The binder covered a surface of the SH3b domain-containing protein built mainly from strands, where an exposed stretch of backbone lay beside a patch of hydrophobic side chains with polar residues around it. All structures and effects on binding described here came from computational prediction, not from experiments.

Target sequence: MTGFFKTISKIFNYFFFFAVIYLTPDQNFSLGKKNFFSTKYEEANLRNGPGTNHLILYKILQKGYPVYVVEEFENWKRITDYKNRSGWIANSQLSKATYGIILENNSILFKFPTTQSKQIAFLQEDVTFQIIDCKFYWCKINLKGFTGWVETKNFWGSKD

Starting binder: MRNYFVIIEYWSRSRKRRVTKIFTARSPERLVRKALELIEDGADEEELERQLAEYGVSLDDLS

Predicted starting complex, target first:
């Protein structure tokens, strides 16, 4: 009798433990944080499946467009973007180069990583930029000859 | 998807100082609407018309 109840209790604890592990942010965040890529060329095909025989859903006409990889198959990656659009893209069309995209109009490019510093420019929604370095809630960026700092809350993309 | 990109520096009526705005658009229609909003805030219409013309877009294309 006692051994049966201990066995059931252990099984219940293992199911709870597994459920907690599957729901923990560390497993999801670890995969997610390492899976930011960007478009390598001025044009990239986003397809409904992993292969050149699959329909092109969209063309990304932009180098340095940030994407998040959620699945891989052979030489193909399934990605999502900041608008949750999804599709398959060839590995050869992706780079690990770090880019971000502005989420909200009038996001400020600062001279230094402080809101008290000179406001260099106002970046509108959907503007992309190359990320140079990130420290806490600030990233240093390059954009069309402008260099400065943006707050991490104002963009989507890799922050480390 | 075409990506239009504009940089403009002007005296902002709403902010009461010189600003630099950097914006993008995915269509000529959106590009013109954003440009018209900036003109209302004090951006130079002739300069925006010049930049849009490099993309083959006119501020009049929505009229």
């Amino acid at each position: 009798m006692t051994g049966f109840f201990k066995t059931i209790s252990k099984i219940f604890n293992y199911f709870f433990f597994f459920a907690v592990i599957y729901l923990t942010p560390d497993q999801n965040f670890s995969l997610g944080k390492k899976n930011f890529f960007s478009t390598k060329y001025e044009e990239a095909n986003l397809r409904n499946g992993p292969g050149t025989n699959h329909l092109i859903l969209y063309k990304i006409l932009q180098k340095g467009y940030p994407v998040y990889v959620v699945e891989e198959f052979e030489n193909w990656k399934r990605i999502t973007d900041y608008k949750n659009r999804s599709g398959w893209i060839a590995n050869s069309q992706l780079s690990k180069a770090t880019y971000g995209i502005i989420l909200e109009n009038n996001s400020i490019l600062f001279k230094f990583p402080t809101t008290q510093s000179k406001q260099i420019a106002f970046l509108q929604e959907d503007v992309t930029f190359q990320i140079i370095d990130c420290k806490f809630y600030w990233c240093k960026i390059n954009l069309k000859g402008f260099t400065g700092w943006v707050e991490t809350k104002n963009f989507w993309g890799s922050k480390d | 998807m075409r990506n239009y990109f504009v940089i403009i520096e002007y005296w902002s009526r709403s902010r009461k100082r010189r600003v630099t705005k950097i914006f993008t658009a995915r269509s000529p229609e959106r590009l013109v609407r954003k440009a018209l909003e900036l003109i209302e805030d004090g951006a130079d219409e002739e300069e925006l018309e010049r930049q849009l013309a490099e993309y083959g877009v006119s501020l009049d294309d929505l009229s």

The binder's second strand paired with the target, Thr20 and Ile22 making backbone hydrogen bonds to target Phe122 and Gln124. Binder Phe5 and Ile7, on the first strand, covered target Leu143, Lys144 and Phe146. Each design was made from the best one so far, called the parent.

The first design changed Val19 to Trp, Thr24 to Ala and Arg26 to Phe. On the second strand, Val19 had rested on target Phe122 and Thr24 on target Asp126 and Val127, while loop residue Arg26 grazed target Gln62 and Tyr65. The variant's predicted grip was far looser than before. It had no reliable placement on the target, so contacts could not show which change was responsible.

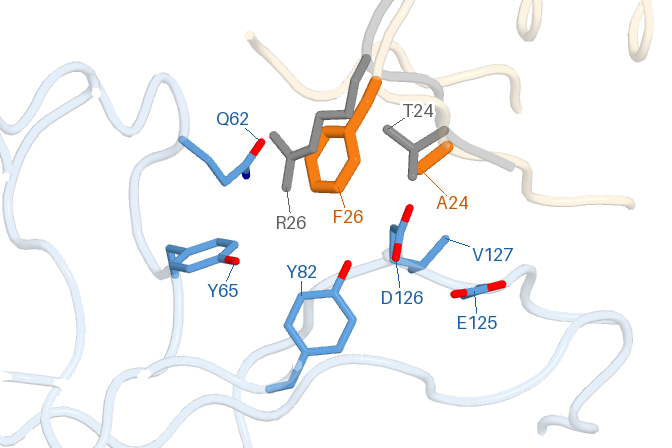
Thr24 to Ala and Arg26 to Phe near target Gln62, Tyr65, Asp126 and Val127, with old side chains gray, new ones orange and target residues blue. In every panel, a dashed line is a polar contact in that particular model; only those that persist from model to model count as bonds in the text.

Phe5 to Asp, Thr20 to Trp and Ile22 to Tyr came next. Phe5 had touched target Leu143 and Lys144, Thr20 target Ala121 and Phe146, and Ile22 the target's hydrophobic patch of Ala121, Leu123, Val127, Leu143 and Phe146. In the model, these changes rendered the binder far less sticky. No dependable complex emerged, perhaps because a charge and larger rings suited this nonpolar surface poorly.

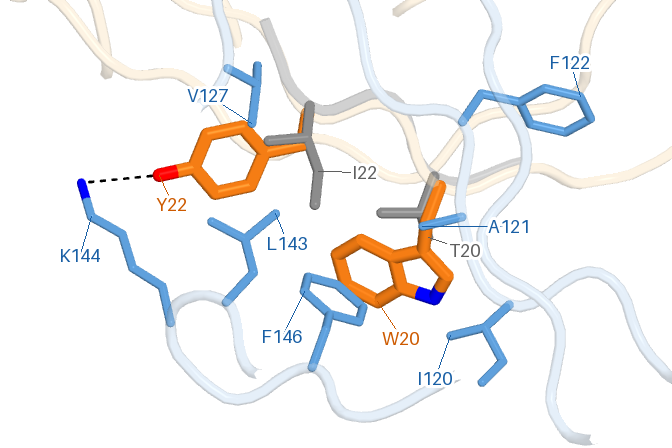
Ile22 to Tyr and Thr20 to Trp beside target Ala121, Val127, Leu143 and Phe146.

Met1 to Val was paired with Ile22 to Trp. The terminal Met1 had only brushed target Lys59, Ile60 and Leu61, whereas Ile22 sat in the hydrophobic patch. Predicted affinity fell sharply. The binder's position became uncertain; tryptophan may have been too large for the patch, though it was not tested alone.

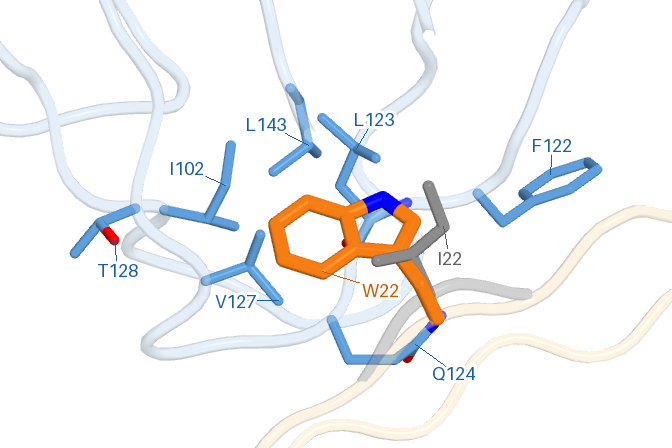
Ile22 to Trp, with the variant laid onto the parent's pose, among target Leu123, Val127 and Leu143.

Arg17 to Met replaced a second-strand side chain that had hydrogen-bonded to target Gln119. The modelled grip was looser than the parent's. Methionine found no lasting contact, and its inability to donate that hydrogen bond probably explained the loss.

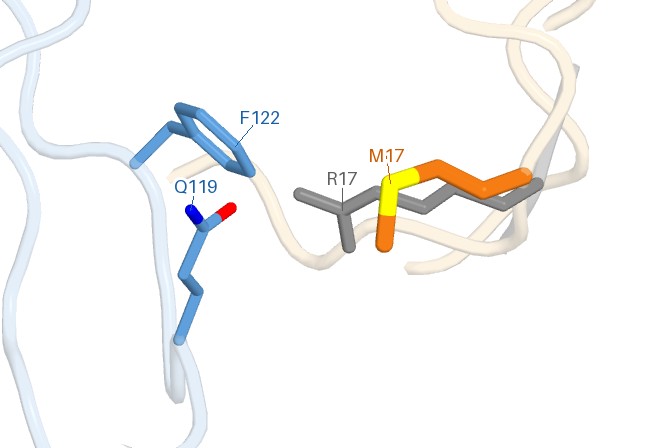
Arg17 to Met near target Gln119 and Phe122.

Another design combined Asn3 to Arg, Thr20 to Val and Leu52 to Ala. First-strand Asn3 had skimmed target Leu61 and Gln62, Thr20 lay against target Ala121 and Phe146, and Leu52, in the second helix, had no regular target partner. The binder was predicted to be less sticky. Arg3 gained hydrogen bonds to target Gln62 and Thr128, and Val20 kept threonine's contacts, so the interface offered no clear explanation.

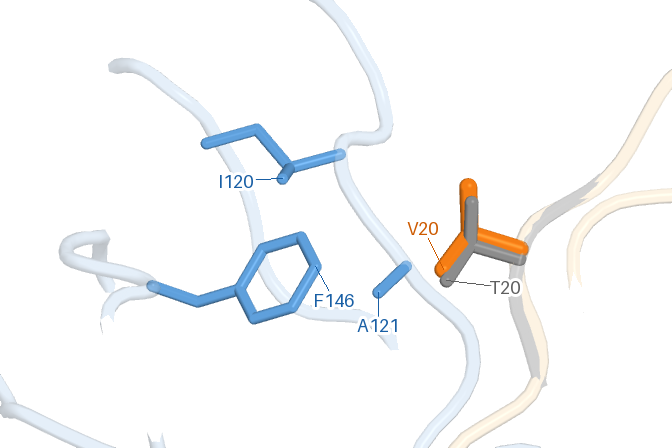
Thr20 to Val beside target Ile120, Ala121 and Phe146.

Arg15 to Phe was made with Glu54 to Ala. Loop residue Arg15 had leaned on target Phe122, while Glu54, in the second helix, made no persistent target contact. Computed affinity climbed, and this design became the parent. Phe15 lay against both Phe122 and Asn106 of the target, and Ala54 stayed out of contact. Packing between aromatic rings was a plausible reason, although the changes were not separated.

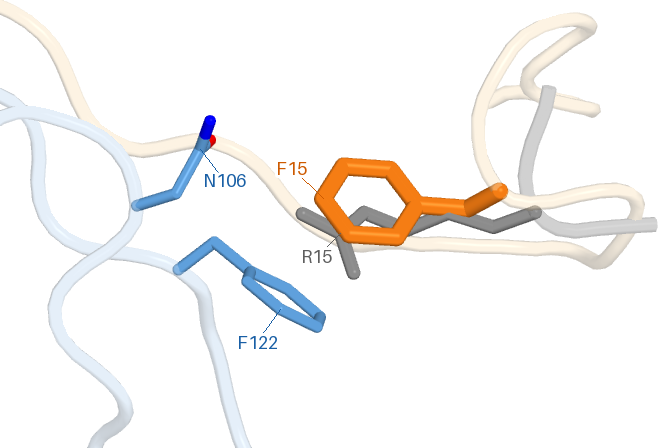
Arg15 to Phe with target Asn106 and Phe122.

Phe15 to Met, Ile22 to Leu and Arg26 to Tyr followed. Phe15 had touched target Asn106 and Phe122, Ile22 occupied the hydrophobic patch, and Arg26 in this parent formed a salt bridge with target Asp126. The expected grip was much looser. The binder sat differently, with Leu22 touching only target Phe146, its backbone hydrogen bonds gone, and neither Met15 nor Tyr26 steadily engaged. Leucine's different branching may have contributed.

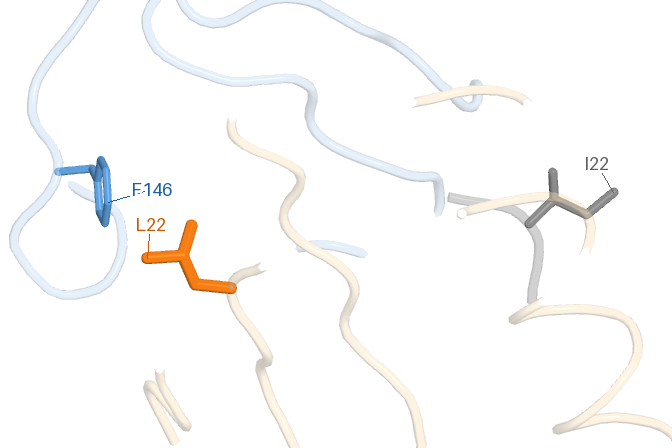
Ile22 to Leu near target Phe146, with the parent laid onto the new pose.

Thr20 to Tyr was tried alone. The threonine had rested on target Ala121 and paired with the backbone of target Phe122. The change left the binder far less sticky in the prediction. Tyr20 kept those contacts and reached target Phe146, but binder Arg2 lost target Leu61, and binder Phe15 and Lys21 lost target Asn106. Making room for the ring probably disturbed the fit elsewhere.

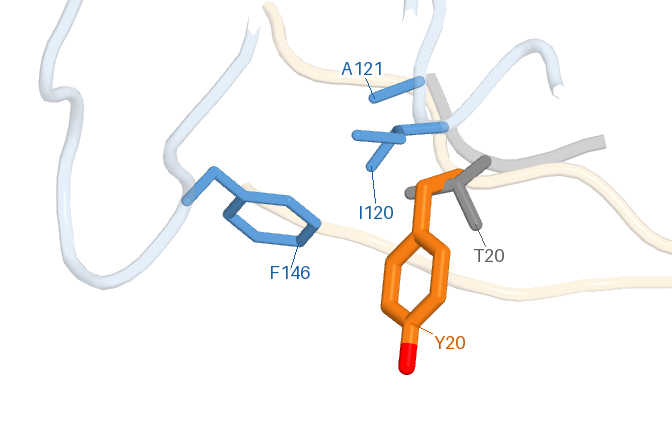
Thr20 to Tyr beside target Ile120, Ala121 and Phe146.

Ile7 to Val, Lys16 to Gly and Arg30 to Glu were made together. Ile7 had touched target Phe146; neither Lys16 in the second strand nor Arg30 in the first helix had a steady target partner. Predicted affinity rose, and all three changes passed into the new parent. Val7 still met target Phe146, Glu30 lay near the like charge of target Asp126, and binder Arg2 lost target Leu61. These contacts did not account for the gain.

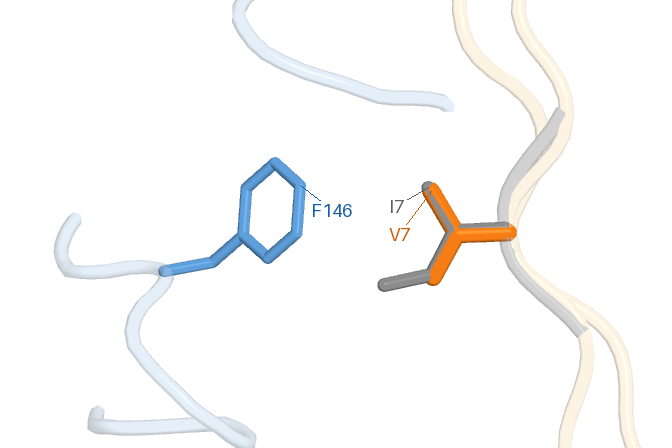
Ile7 to Val next to target Phe146.

Lys21 to Arg altered a second-strand residue that had lain against target Phe122. The variant's computed grip was looser than before. Arg21 hydrogen-bonded to target Asn106 and Gln124 but left the ring, suggesting that the polar bonds, which compete with water, did not repay the lost packing.

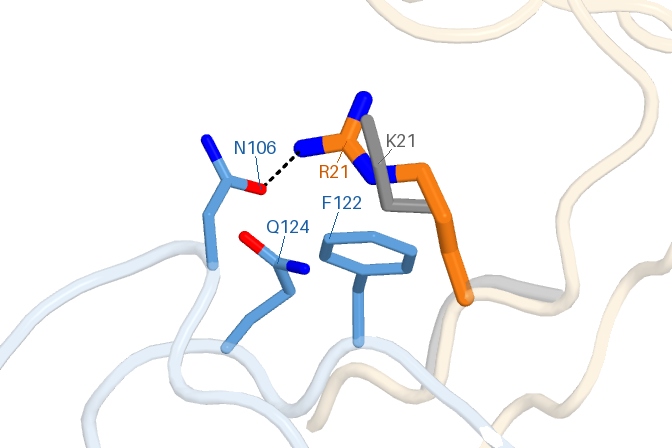
Lys21 to Arg among target Asn106, Phe122 and Gln124.

The next design carried Phe5 to Met, Thr20 to Ile and Ile22 to Val. The old residues had touched target Leu143 and Lys144, target Ala121, and the hydrophobic patch, respectively. The modelled binder was about as sticky as before, and the parent was retained. Met5 kept the same partners, Ile20 reached target Phe146, and Val22 touched target Leu123, Val127 and Leu143. Strand pairing survived, perhaps because isoleucine and valine, like the residues they replaced, branch at the beta carbon and favor strands.

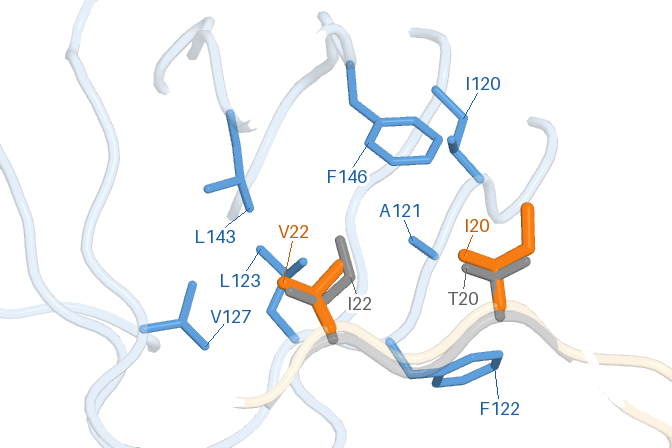
Ile22 to Val and Thr20 to Ile against target Ala121, Leu123, Val127, Leu143 and Phe146.

Lys34 to Met changed a first-helix residue that had only glancing contact with target Glu125 and Asp126. Predicted affinity slipped. Met34 made no lasting contact, and binder Phe15 lost target Asn106, although contacts formed elsewhere. The lysine's positive charge had probably been useful near the acidic pair.

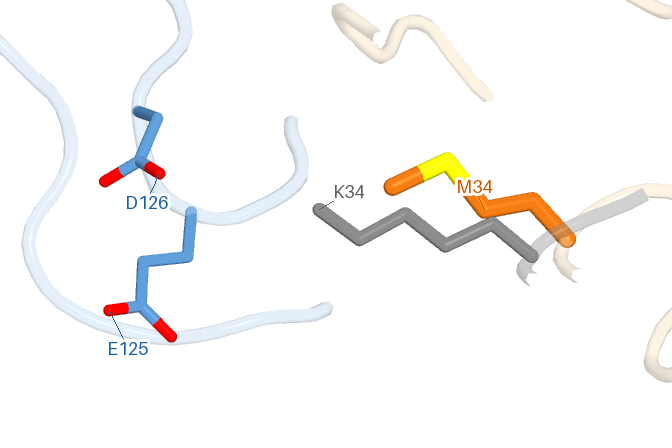
Lys34 to Met near target Glu125 and Asp126.

Phe5 to Pro replaced the first-strand ring that had covered target Leu143 and Lys144. The predicted grip was tighter, and this design became the parent. Pro5 touched only target Lys144, but binder Met1 now made backbone hydrogen bonds with target Lys59 and Leu61 and rested on target Tyr65. Proline's restricted backbone may have steered the amino terminus into that pairing.

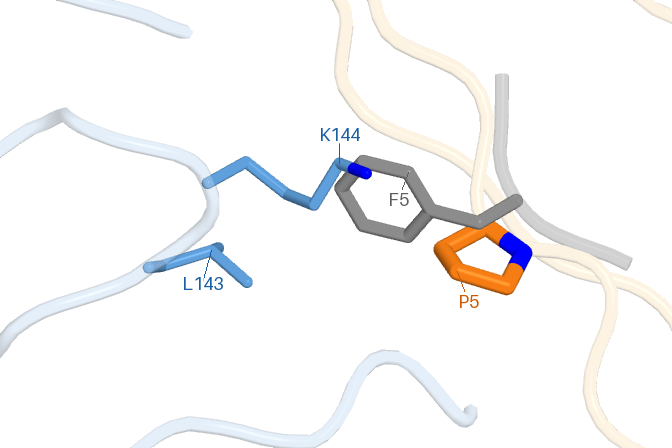
Phe5 to Pro beside target Leu143 and Lys144.

Val19 to Leu lengthened a second-strand side chain that had sat on target Phe122. In the model, it rendered the binder much less sticky. Leu19 still touched the ring, but binder Met1 lost its backbone bonds and its contact with target Tyr65. Binder Asn3 gained a hydrogen bond to target Gln62, and Pro5 reached target Leu143. The larger side chain may have shifted how the binder sat.

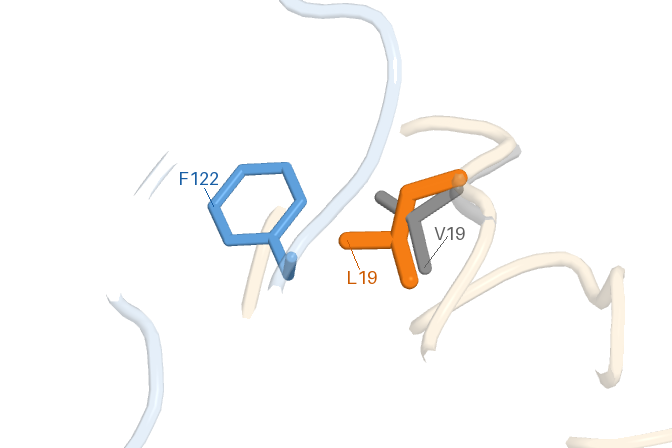
Val19 to Leu next to target Phe122.

Arg17 to Trp, Lys21 to Thr and Arg26 to Tyr were combined. Arg17 had bonded to target Gln119 and touched target Phe122, Lys21 had brushed target Asn106, Phe122 and Gln124, and Arg26 had hydrogen-bonded to target Gln62 and the Asp126 backbone. Computed affinity dropped steeply. Tyr26 kept those bonds and Thr21 met target Gln124, but Trp17 had no steady partner. Losing Arg17 likely contributed, as with methionine earlier.

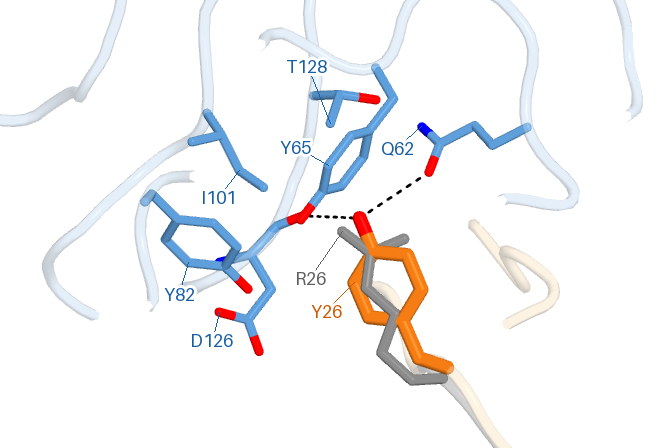
Arg26 to Tyr among target Gln62, Tyr65, Asp126 and Thr128.

Met1 to Asp came with Glu30 to Tyr. Besides its backbone pairing, Met1 had nestled against target Ile60, Tyr65 and Arg85, while Glu30 sat near target Asp126. The variant's modelled grip was looser. Asp1 kept the pairing but traded the packing for a salt bridge to target Arg85, Tyr30 made no stable contact, and binder Phe15 lost target Asn106. Methionine's packing may have been worth more than the improved charge match.

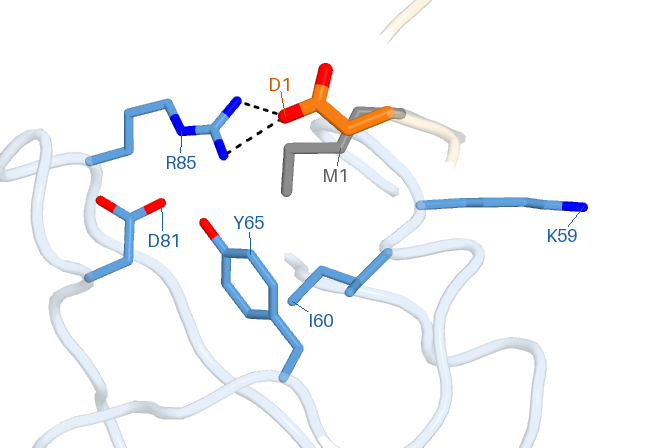
Met1 to Asp near target Lys59, Ile60, Tyr65 and Arg85.

Val7 to Pro, Phe15 to Arg and Val57 to Ile were made together. Val7 had touched target Lys144 and Phe146, Phe15 target Asn106 and Phe122, and loop residue Val57 no target residue consistently. The binder was predicted to be far less sticky. Pro7 kept only target Phe146 and Arg15 only target Phe122, and Met1 lost its pairing, despite gains that included a salt bridge from binder Arg26 to target Asp126. Distortion of the first strand and loss of the aromatic ring were both possible causes.

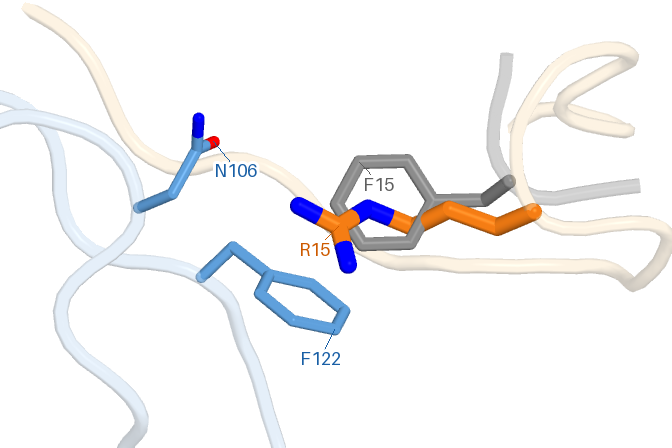
Phe15 to Arg with target Asn106 and Phe122.

The best design overall was the one that introduced Phe5 to Pro, having inherited Ile7 to Val, Arg15 to Phe, Lys16 to Gly, Arg30 to Glu and Glu54 to Ala. It was predicted to bind far better than the starting binder, with a confidently modelled interface.

Final binder: MRNYPVVIEYWSRSFGRRVTKIFTARSPEELVRKALELIEDGADEEELERQLAAYGVSLDDLS

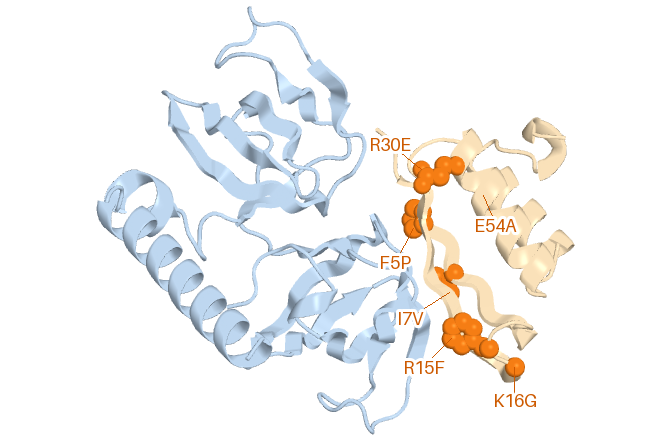
The whole final complex, with the target pale blue, the binder pale orange and side chains that differ from the start as orange spheres.

Overall, the predictions favored a binder strand paired with the backbone of target Phe122 and Gln124 and carrying compact, beta-branched side chains: Val19, Thr20 and, in the hydrophobic patch, Ile22. Ile20 and Val22 were tolerated together, alongside Met5. Leu19 and Tyr20 were each strongly disfavored, and every design with leucine or an aromatic residue at binder position 22 fared far worse, though always with other changes present.

Around that strand, the predictions favored binder Arg17 for its hydrogen bond to target Gln119, lysine over arginine at position 21, and positive Lys34 near target Glu125 and Asp126. They also favored Pro5, with the amino terminus paired to target Lys59 and Leu61. Support for a hydrophobic Met1, an aromatic Phe15 against target Phe122 and keeping Arg26 came only from combined changes. The main things to avoid were large side chains at the core of the paired strand and trading established packing for new polar bonds.